User: The target is an N-terminal domain-containing protein from Lachnospiraceae.

Target sequence: MTNTQIIISEAIANGIYTKEEVDAILESGRMIPVHTFQTWKSAGYIVRKGEHAKITTRLWKFTNKKAGEADGDADGEANNHYYLAKAFLFTADQVEKIATA

Starting nanobody binder, numbered sequentially: QVQLAESGGGLVQAGGSLRLSCAASGRLSSFVHTGWFRQAPGKERDFVAGISQGSGIPYYADSVKGRFTITRDNYKNTLYLQMDSLKPEDTAVYYCKGLSLGRDPYTASSVWGQGTLVTVSS

Predicted complex (target, then binder):
């Protein structure tokens, strides 16, 4: 089960989106907007002060010996060289874009 | 942002019908998904029916299948919920919801109407 599949399953189970809403988002070519704090920050967003994770789950995390590796991109294949770690997920209504201009 | 406003609620006897309307302040087609939710007193808000902009295929909660019909009129920018064979357990405040995706690929907004009360008496 990939991180994307875990996030989708958790978003539906926790009532963040219905299955049909998820389908509509995915058909638009987008990921559902449910991410860890780090993923939001990498995309240019910060979780607003006082917000708490809507979902606590476990996601695949890559271990490496150097900076940079992490990738849940093994789209789907979080097998060898990966381990499940606790993750806190935030929704789009809990974040704000960091101003850039 | 496009705003939503519900109307058409009221008091009706069990077995009766009502049609709810949800008027958008702009283009209803700007939402990738629109739907109806309801909240009975003391309960959480529950999904009732939805319809996506792309496919146009409606989807219903099991409790309302065969009795409720959702339709979207992009010309009038209005979402409808036709409610037939109403039961006392359908009593709730009904909310219209639109899901909008931002220009930014990481963002989405949920827009809710203010709700319209439906009371079904036995």
């Amino acid at each position: 089960m990939t991180n994307t599949q875990i996030i989708i399953s958790e978003a539906i189970a926790n009532g963040i989106y219905t299955k049909e809403e998820v389908d509509a988002i995915l058909e638009s070519g987008r990921m559902i907007p449910v991410h860890t704090f780090q993923t939001w920050k990498s995309a240019g967003y910060i979780v607003r002060k006082g917000e708490h994770a809507k979902i606590t789950t476990r996601l695949w995390k890559f271990t490496n010996k150097k900076a940079g590796e992490a990738d849940g991109d093994a789209d789907g294949e979080a097998n060898n060289h990966y381990y499940l770690a606790k993750a806190f997920l935030f929704t789009a209504d809990q974040v704000e874009k960091i101003a850039t201009a | 942002q496009v705003q939503l406003a519900e109307s058409g609620g009221g008091l009706v006897q069990a077995g009766g019908s009502l049609r709810l309307s949800c008027a958008a302040s702009g283009r209803l087609s700007s939402f990738v998904h629109t739907g109806w939710f309801r909240q009975a007193p003391g309960k959480e808000r529950d999904f009732v029916a939805g319809i996506s902009q792309g496919s146009g295929i409606p989807y219903y909660a099991d409790s309302v299948k065969g009795r409720f019909t959702i339709t979207r009129d992009n010309y009038k920018n209005t979402l409808y919920l036709q409610m037939d064979s109403l039961k006392p357990e359908d009593t709730a405040v009904y909310y219209c919801k639109g899901l909008s995706l931002g220009r930014d690929p990481y963002t989405a907004s949920s827009v809710w109407g203010q709700g319209t009360l439906v009371t079904v008496s036995s």

Expert: All structures and effects here are computed, not measured, with each outcome resting on a score for the predicted interface.

User: What does P105I do in the binder's CDR3?

Expert: The mutant is level with the starting design, which remains the reference. P105 only grazes target R30, whereas isoleucine rests against R30 and M31 and forms a backbone hydrogen bond with M31. Binder D104 loses its salt bridge to target K97, however, so gains and losses may cancel.

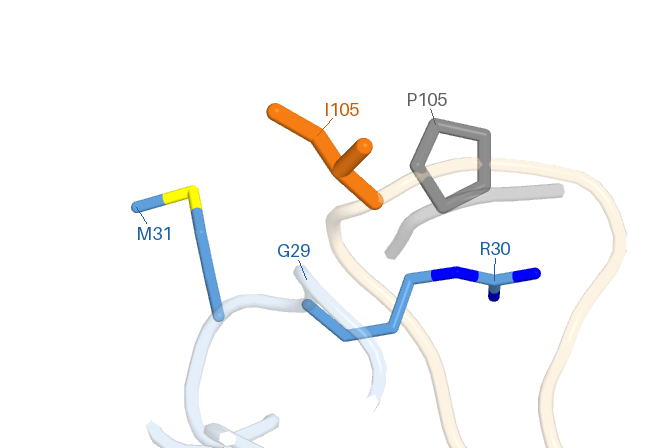
P105I beside target G29, R30 and M31, with the old side chain gray, the new one orange and target residues blue. The close-ups each come from a single predicted structure, whose polar contacts are dashed; a bond that most other predictions lack is treated as absent in the text.

User: And I57T in CDR2?

Expert: The score is essentially unchanged, and the mutation is not kept. Neither side chain makes steady contact with the target, which probably explains the indifference.

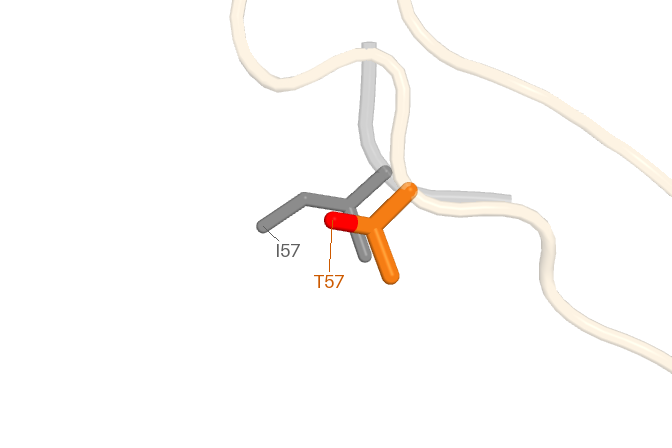
I57T, with no target residue close enough to draw.

User: What about L99W, L101F and A108P in CDR3?

Expert: This mutant is far inferior by the score, and no reliable complex is predicted. In the reference, L99 nestles against target Y17, E21 and I25, while L101 meets target R30. Larger rings may crowd these sites, or proline may distort the loop.

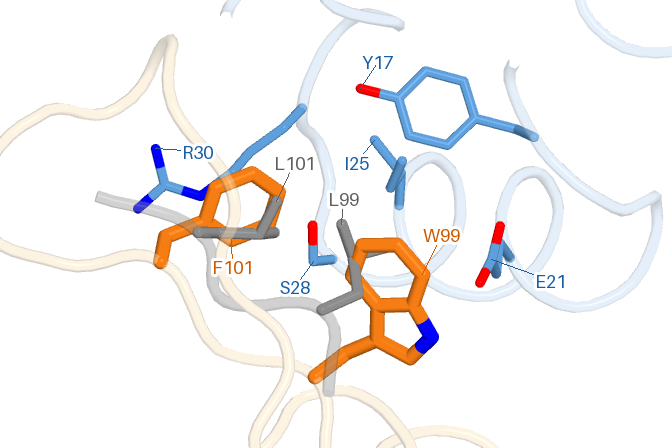
L99W and L101F with target Y17, E21, I25, S28 and R30.

User: How do H33F in CDR1 and S55Q and I57T in CDR2 fare?

Expert: They are superior by the score, and this mutant becomes the reference. F33 keeps histidine's contacts with target E20 and E21 and adds A24, a small nonpolar residue suited to a phenyl ring. Q55 reaches target E27, which serine did not steadily touch, and binder S52 gains a hydrogen bond to E27. T57 still lacks steady contact and is neutral alone, so the other mutations are likelier contributors.

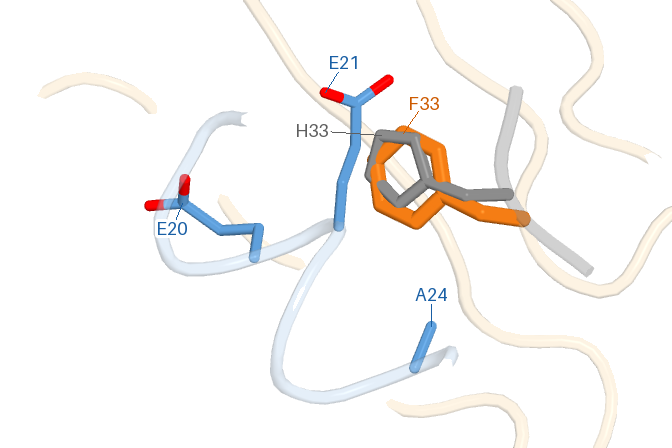
H33F with target E20, E21 and A24.

User: What happens with L101I in CDR3?

Expert: It ties with the reference, so leucine stays. Isoleucine holds on to target R30 but loses I25, and binder P105 and T107 lose backbone hydrogen bonds to R30. A new contact between binder S52 and target A24 may partly compensate.

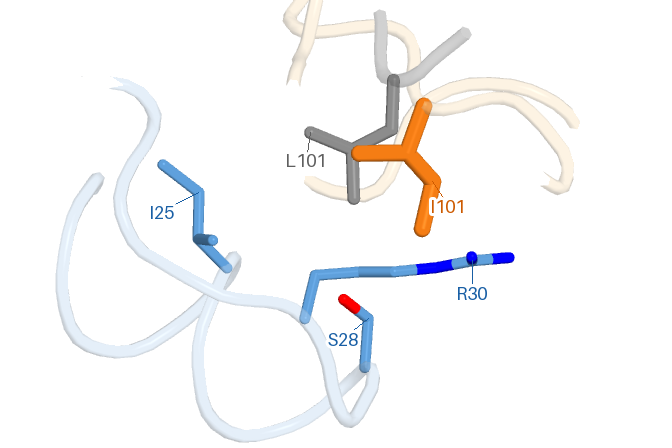
L101I with target I25, S28 and R30.

User: And L99F, Y106L and T107V, all in CDR3?

Expert: By the score they are greatly inferior, and the model cannot place the binder with confidence. Reference Y106 lies against target H35, W40 and A43, and T107 against target Y45. The mutant removes a ring and hydroxyl groups there while enlarging position 99, and any of these changes could be responsible.

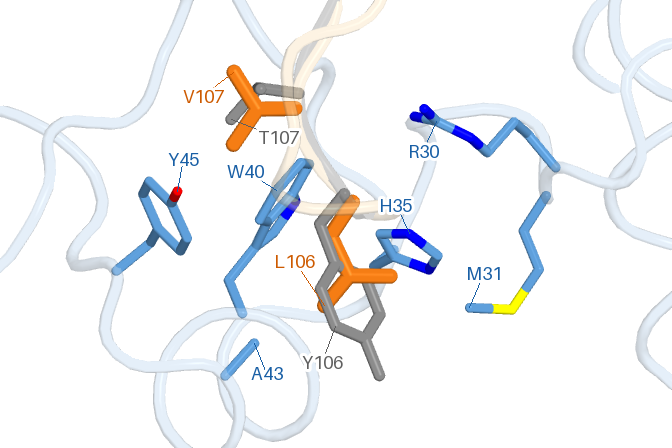
Y106L and T107V with target R30, M31, H35, W40, A43 and Y45.

User: What if L99F is paired with L101R?

Expert: The pair is also far inferior, with no dependable binding mode. Both leucines touch target I25 in the reference. A ring at 99 may fit poorly, and arginine at 101 would bring positive charge near target R30, but these effects cannot be separated.

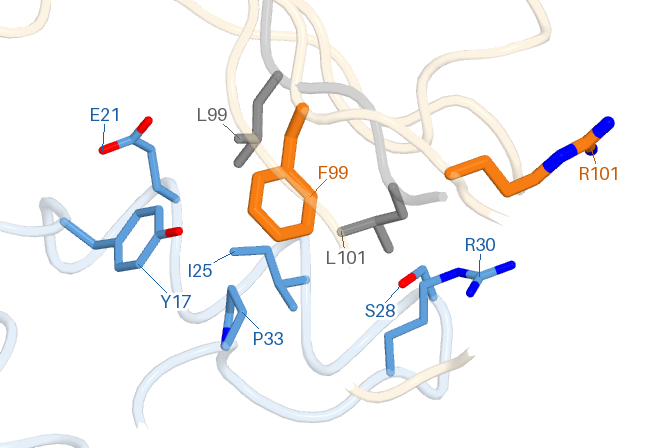
L99F and L101R with target Y17, E21, I25, S28, R30 and P33.

User: How about F33L in CDR1 with G102L and T107I in CDR3?

Expert: The score rates this mutant much inferior, and its placement is uncertain. It removes the ring that meets target E20, E21 and A24. It also alters G102 and T107, which both make backbone hydrogen bonds to target R30, so added bulk might disturb that part of the loop.

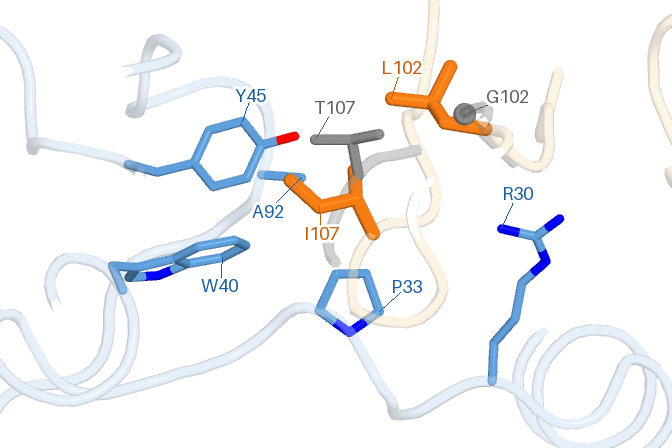
G102L and T107I with target R30, P33, W40, Y45 and A92.

User: What does L99I do in CDR3?

Expert: It is superior by the score and joins the reference. Isoleucine touches the same target residues as leucine: Y17, E21 and I25. Elsewhere, binder S52 gains contact with target A24, while binder V32 loses A24 and binder L101 loses target I25. These contacts do not clearly explain the gain, though branching nearer the backbone may fit better.

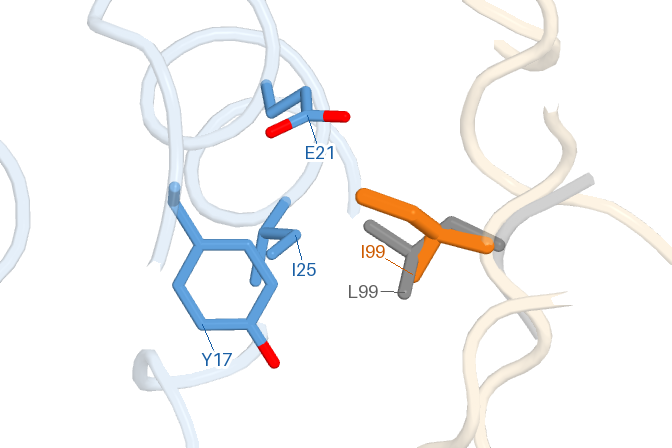
L99I with target Y17, E21 and I25.

User: And L101I, Y106D and T107K in CDR3?

Expert: Together they are inferior by the score. I101 still meets target R30, and K107 keeps target Y45 while adding A92. But D106 only skims the surface where tyrosine lay against target H35, W40, A43 and Y45, and binder D104 loses its backbone hydrogen bond to R30. A short, charged side chain plausibly covers this largely aromatic patch poorly, though Y106D is not isolated.

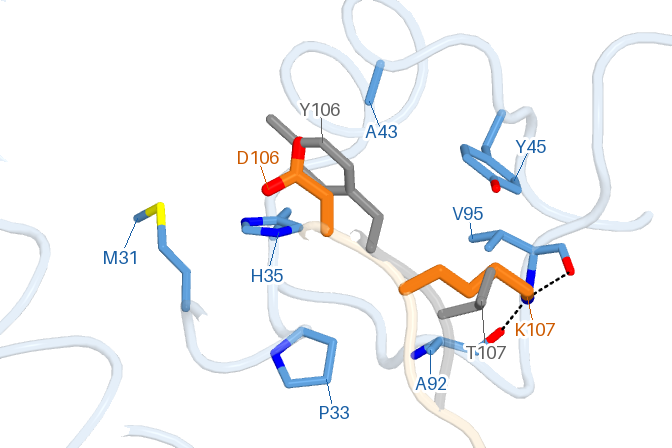
Y106D and T107K with target M31, P33, H35, A43, Y45, A92 and V95.

User: What about L101S, P105M and Y106G in the same loop?

Expert: That combination is inferior by a wide margin. M105 touches target M31 but lacks proline's backbone hydrogen bond to R30. S101 hardly reaches R30, and G106 has no side chain to cover the patch around target W40. Lost packing is a likely cause.

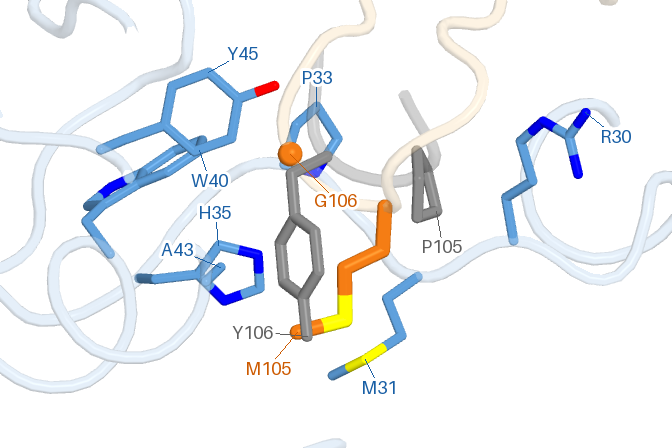
P105M and Y106G with target R30, M31, P33, H35, W40, A43 and Y45.

User: How does L101I alone fare now that I99 is present?

Expert: Again the score hardly moves, and L101 stays. Either side chain contacts target R30. CDR3 gains backbone hydrogen bonds to target M31 and H35, while binder F33 and S52 lose target A24, apparently an even trade.

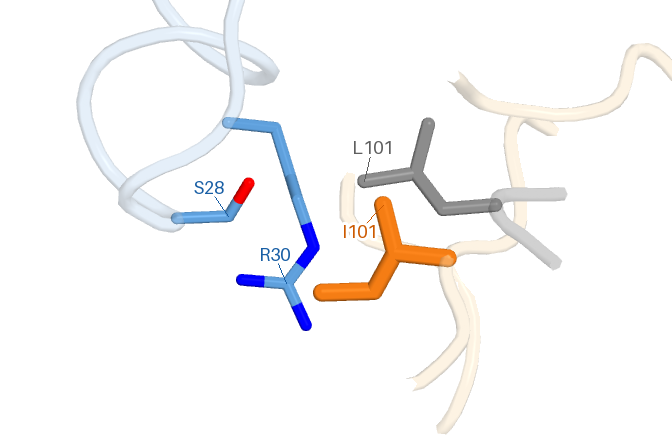
L101I with target S28 and R30.

User: What follows from F33L in CDR1, T57S in CDR2 and D104I in CDR3?

Expert: The mutant is markedly inferior, with no trustworthy complex predicted. Reference D104 hydrogen-bonds to target Y45 and forms a salt bridge with target K97, neither of which an isoleucine side chain can do. Losing the F33 ring may also matter, whereas T57 only brushes target E27.

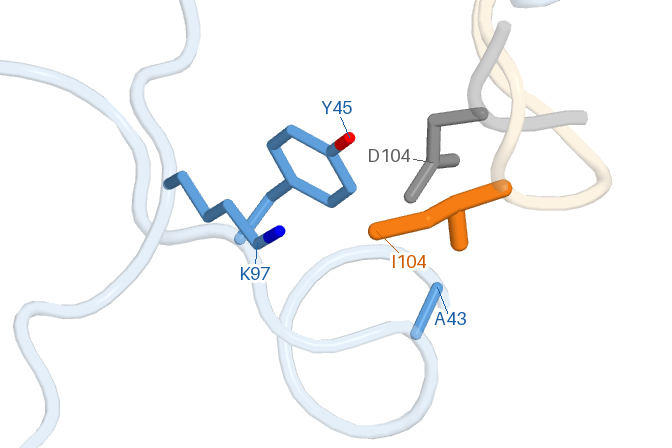
D104I with target A43, Y45 and K97.

User: And Q53R in CDR2 with P105G in CDR3?

Expert: This pair is superior by the score and is carried into the reference. Q53 has no steady contact, and R53 only grazes target S28. G105 preserves the backbone hydrogen bond to target R30, while binder D104 loses its own. The contacts leave the gain unexplained, although arginine may suit the acidic target helix, or glycine may relax the loop.

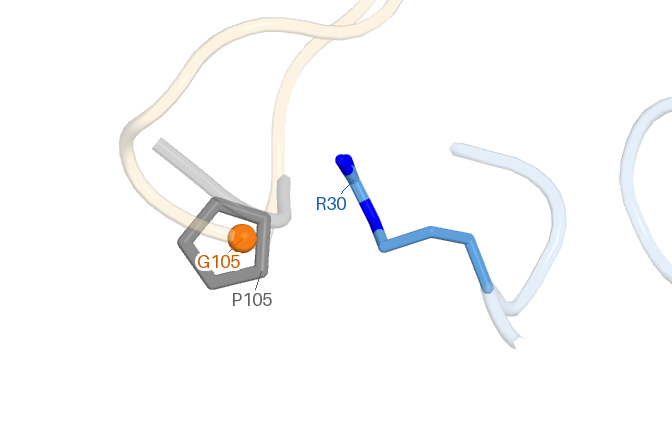
P105G with target R30.

User: What about I99W, Y106D and A108V in CDR3?

Expert: By the score they are far inferior, and no convincing complex emerges. Reference I99 sits against target Y17, E21 and I25, Y106 against A43, and A108 against P33. Crowding at 99 or 108, or losing the ring at 106, could each contribute.

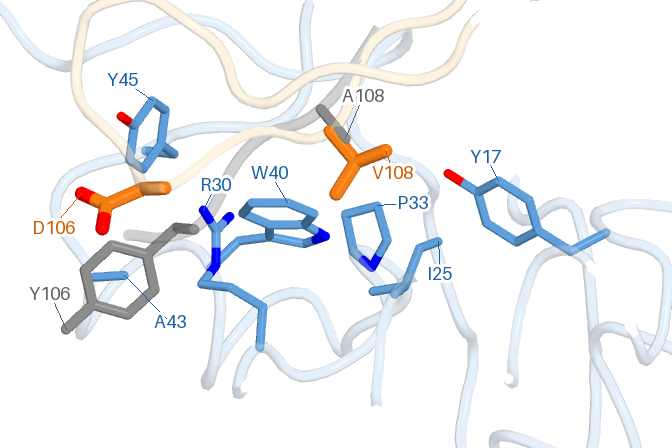
Y106D and A108V, overlaid on the reference's pose, with target Y17, I25, R30, P33, W40, A43 and Y45.

User: And G54V in CDR2 with I99L and L101M in CDR3?

Expert: The mutant is inferior by the score, so the reference stands. V54 adds packing against target E27 and S28, and M101 keeps target I25 and R30. However, L99 loses target E21, and binder G105 and T107 lose backbone hydrogen bonds to R30. Undoing the favorable L99I may account for part of the drop.

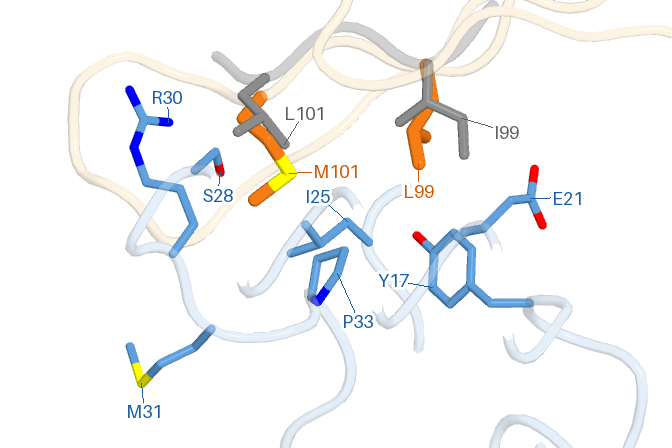
I99L and L101M with target Y17, E21, I25, S28, R30, M31 and P33.

User: Which design is best overall?

Expert: The one carrying H33F, Q53R, S55Q, I57T, L99I and P105G is far superior to the start by the score, and its interface is confidently predicted.

Final sequence: QVQLAESGGGLVQAGGSLRLSCAASGRLSSFVFTGWFRQAPGKERDFVAGISRGQGTPYYADSVKGRFTITRDNYKNTLYLQMDSLKPEDTAVYYCKGISLGRDGYTASSVWGQGTLVTVSS

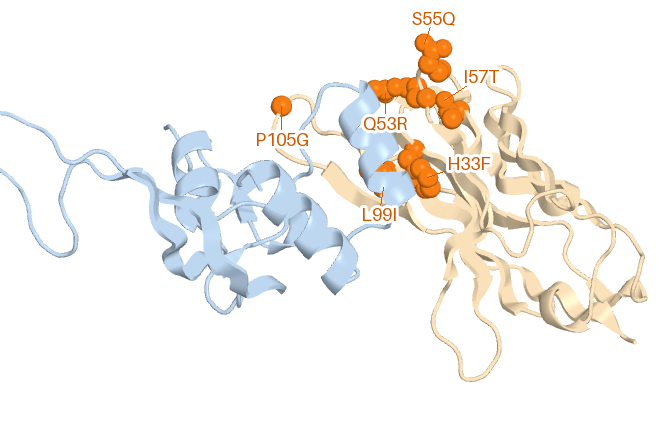
The whole final complex, with the target pale blue, the binder pale orange and side chains that differ from the start as orange spheres.

User: What does this target want from a binder?

Expert: Along the target helix from E20 to S28, the predictions favor binder F33 against E21 and A24, lysine at binder 97 pairing with E21, and polar S52 and Q55 engaging E27. Binder 99 does best as isoleucine against target Y17, E21 and I25, while 101 accepts leucine or isoleucine beside target R30.

Further along CDR3, they favor G102, G105 and T107 making backbone hydrogen bonds to target R30, D104 hydrogen-bonding to target Y45, tyrosine at 106 beside target A43, and a small residue at 108 against target P33.

They argue against aromatic rings at 99, leucine at 33, and replacing G102, D104 or Y106. Each of those warnings comes from combined mutations, so the individual costs remain uncertain.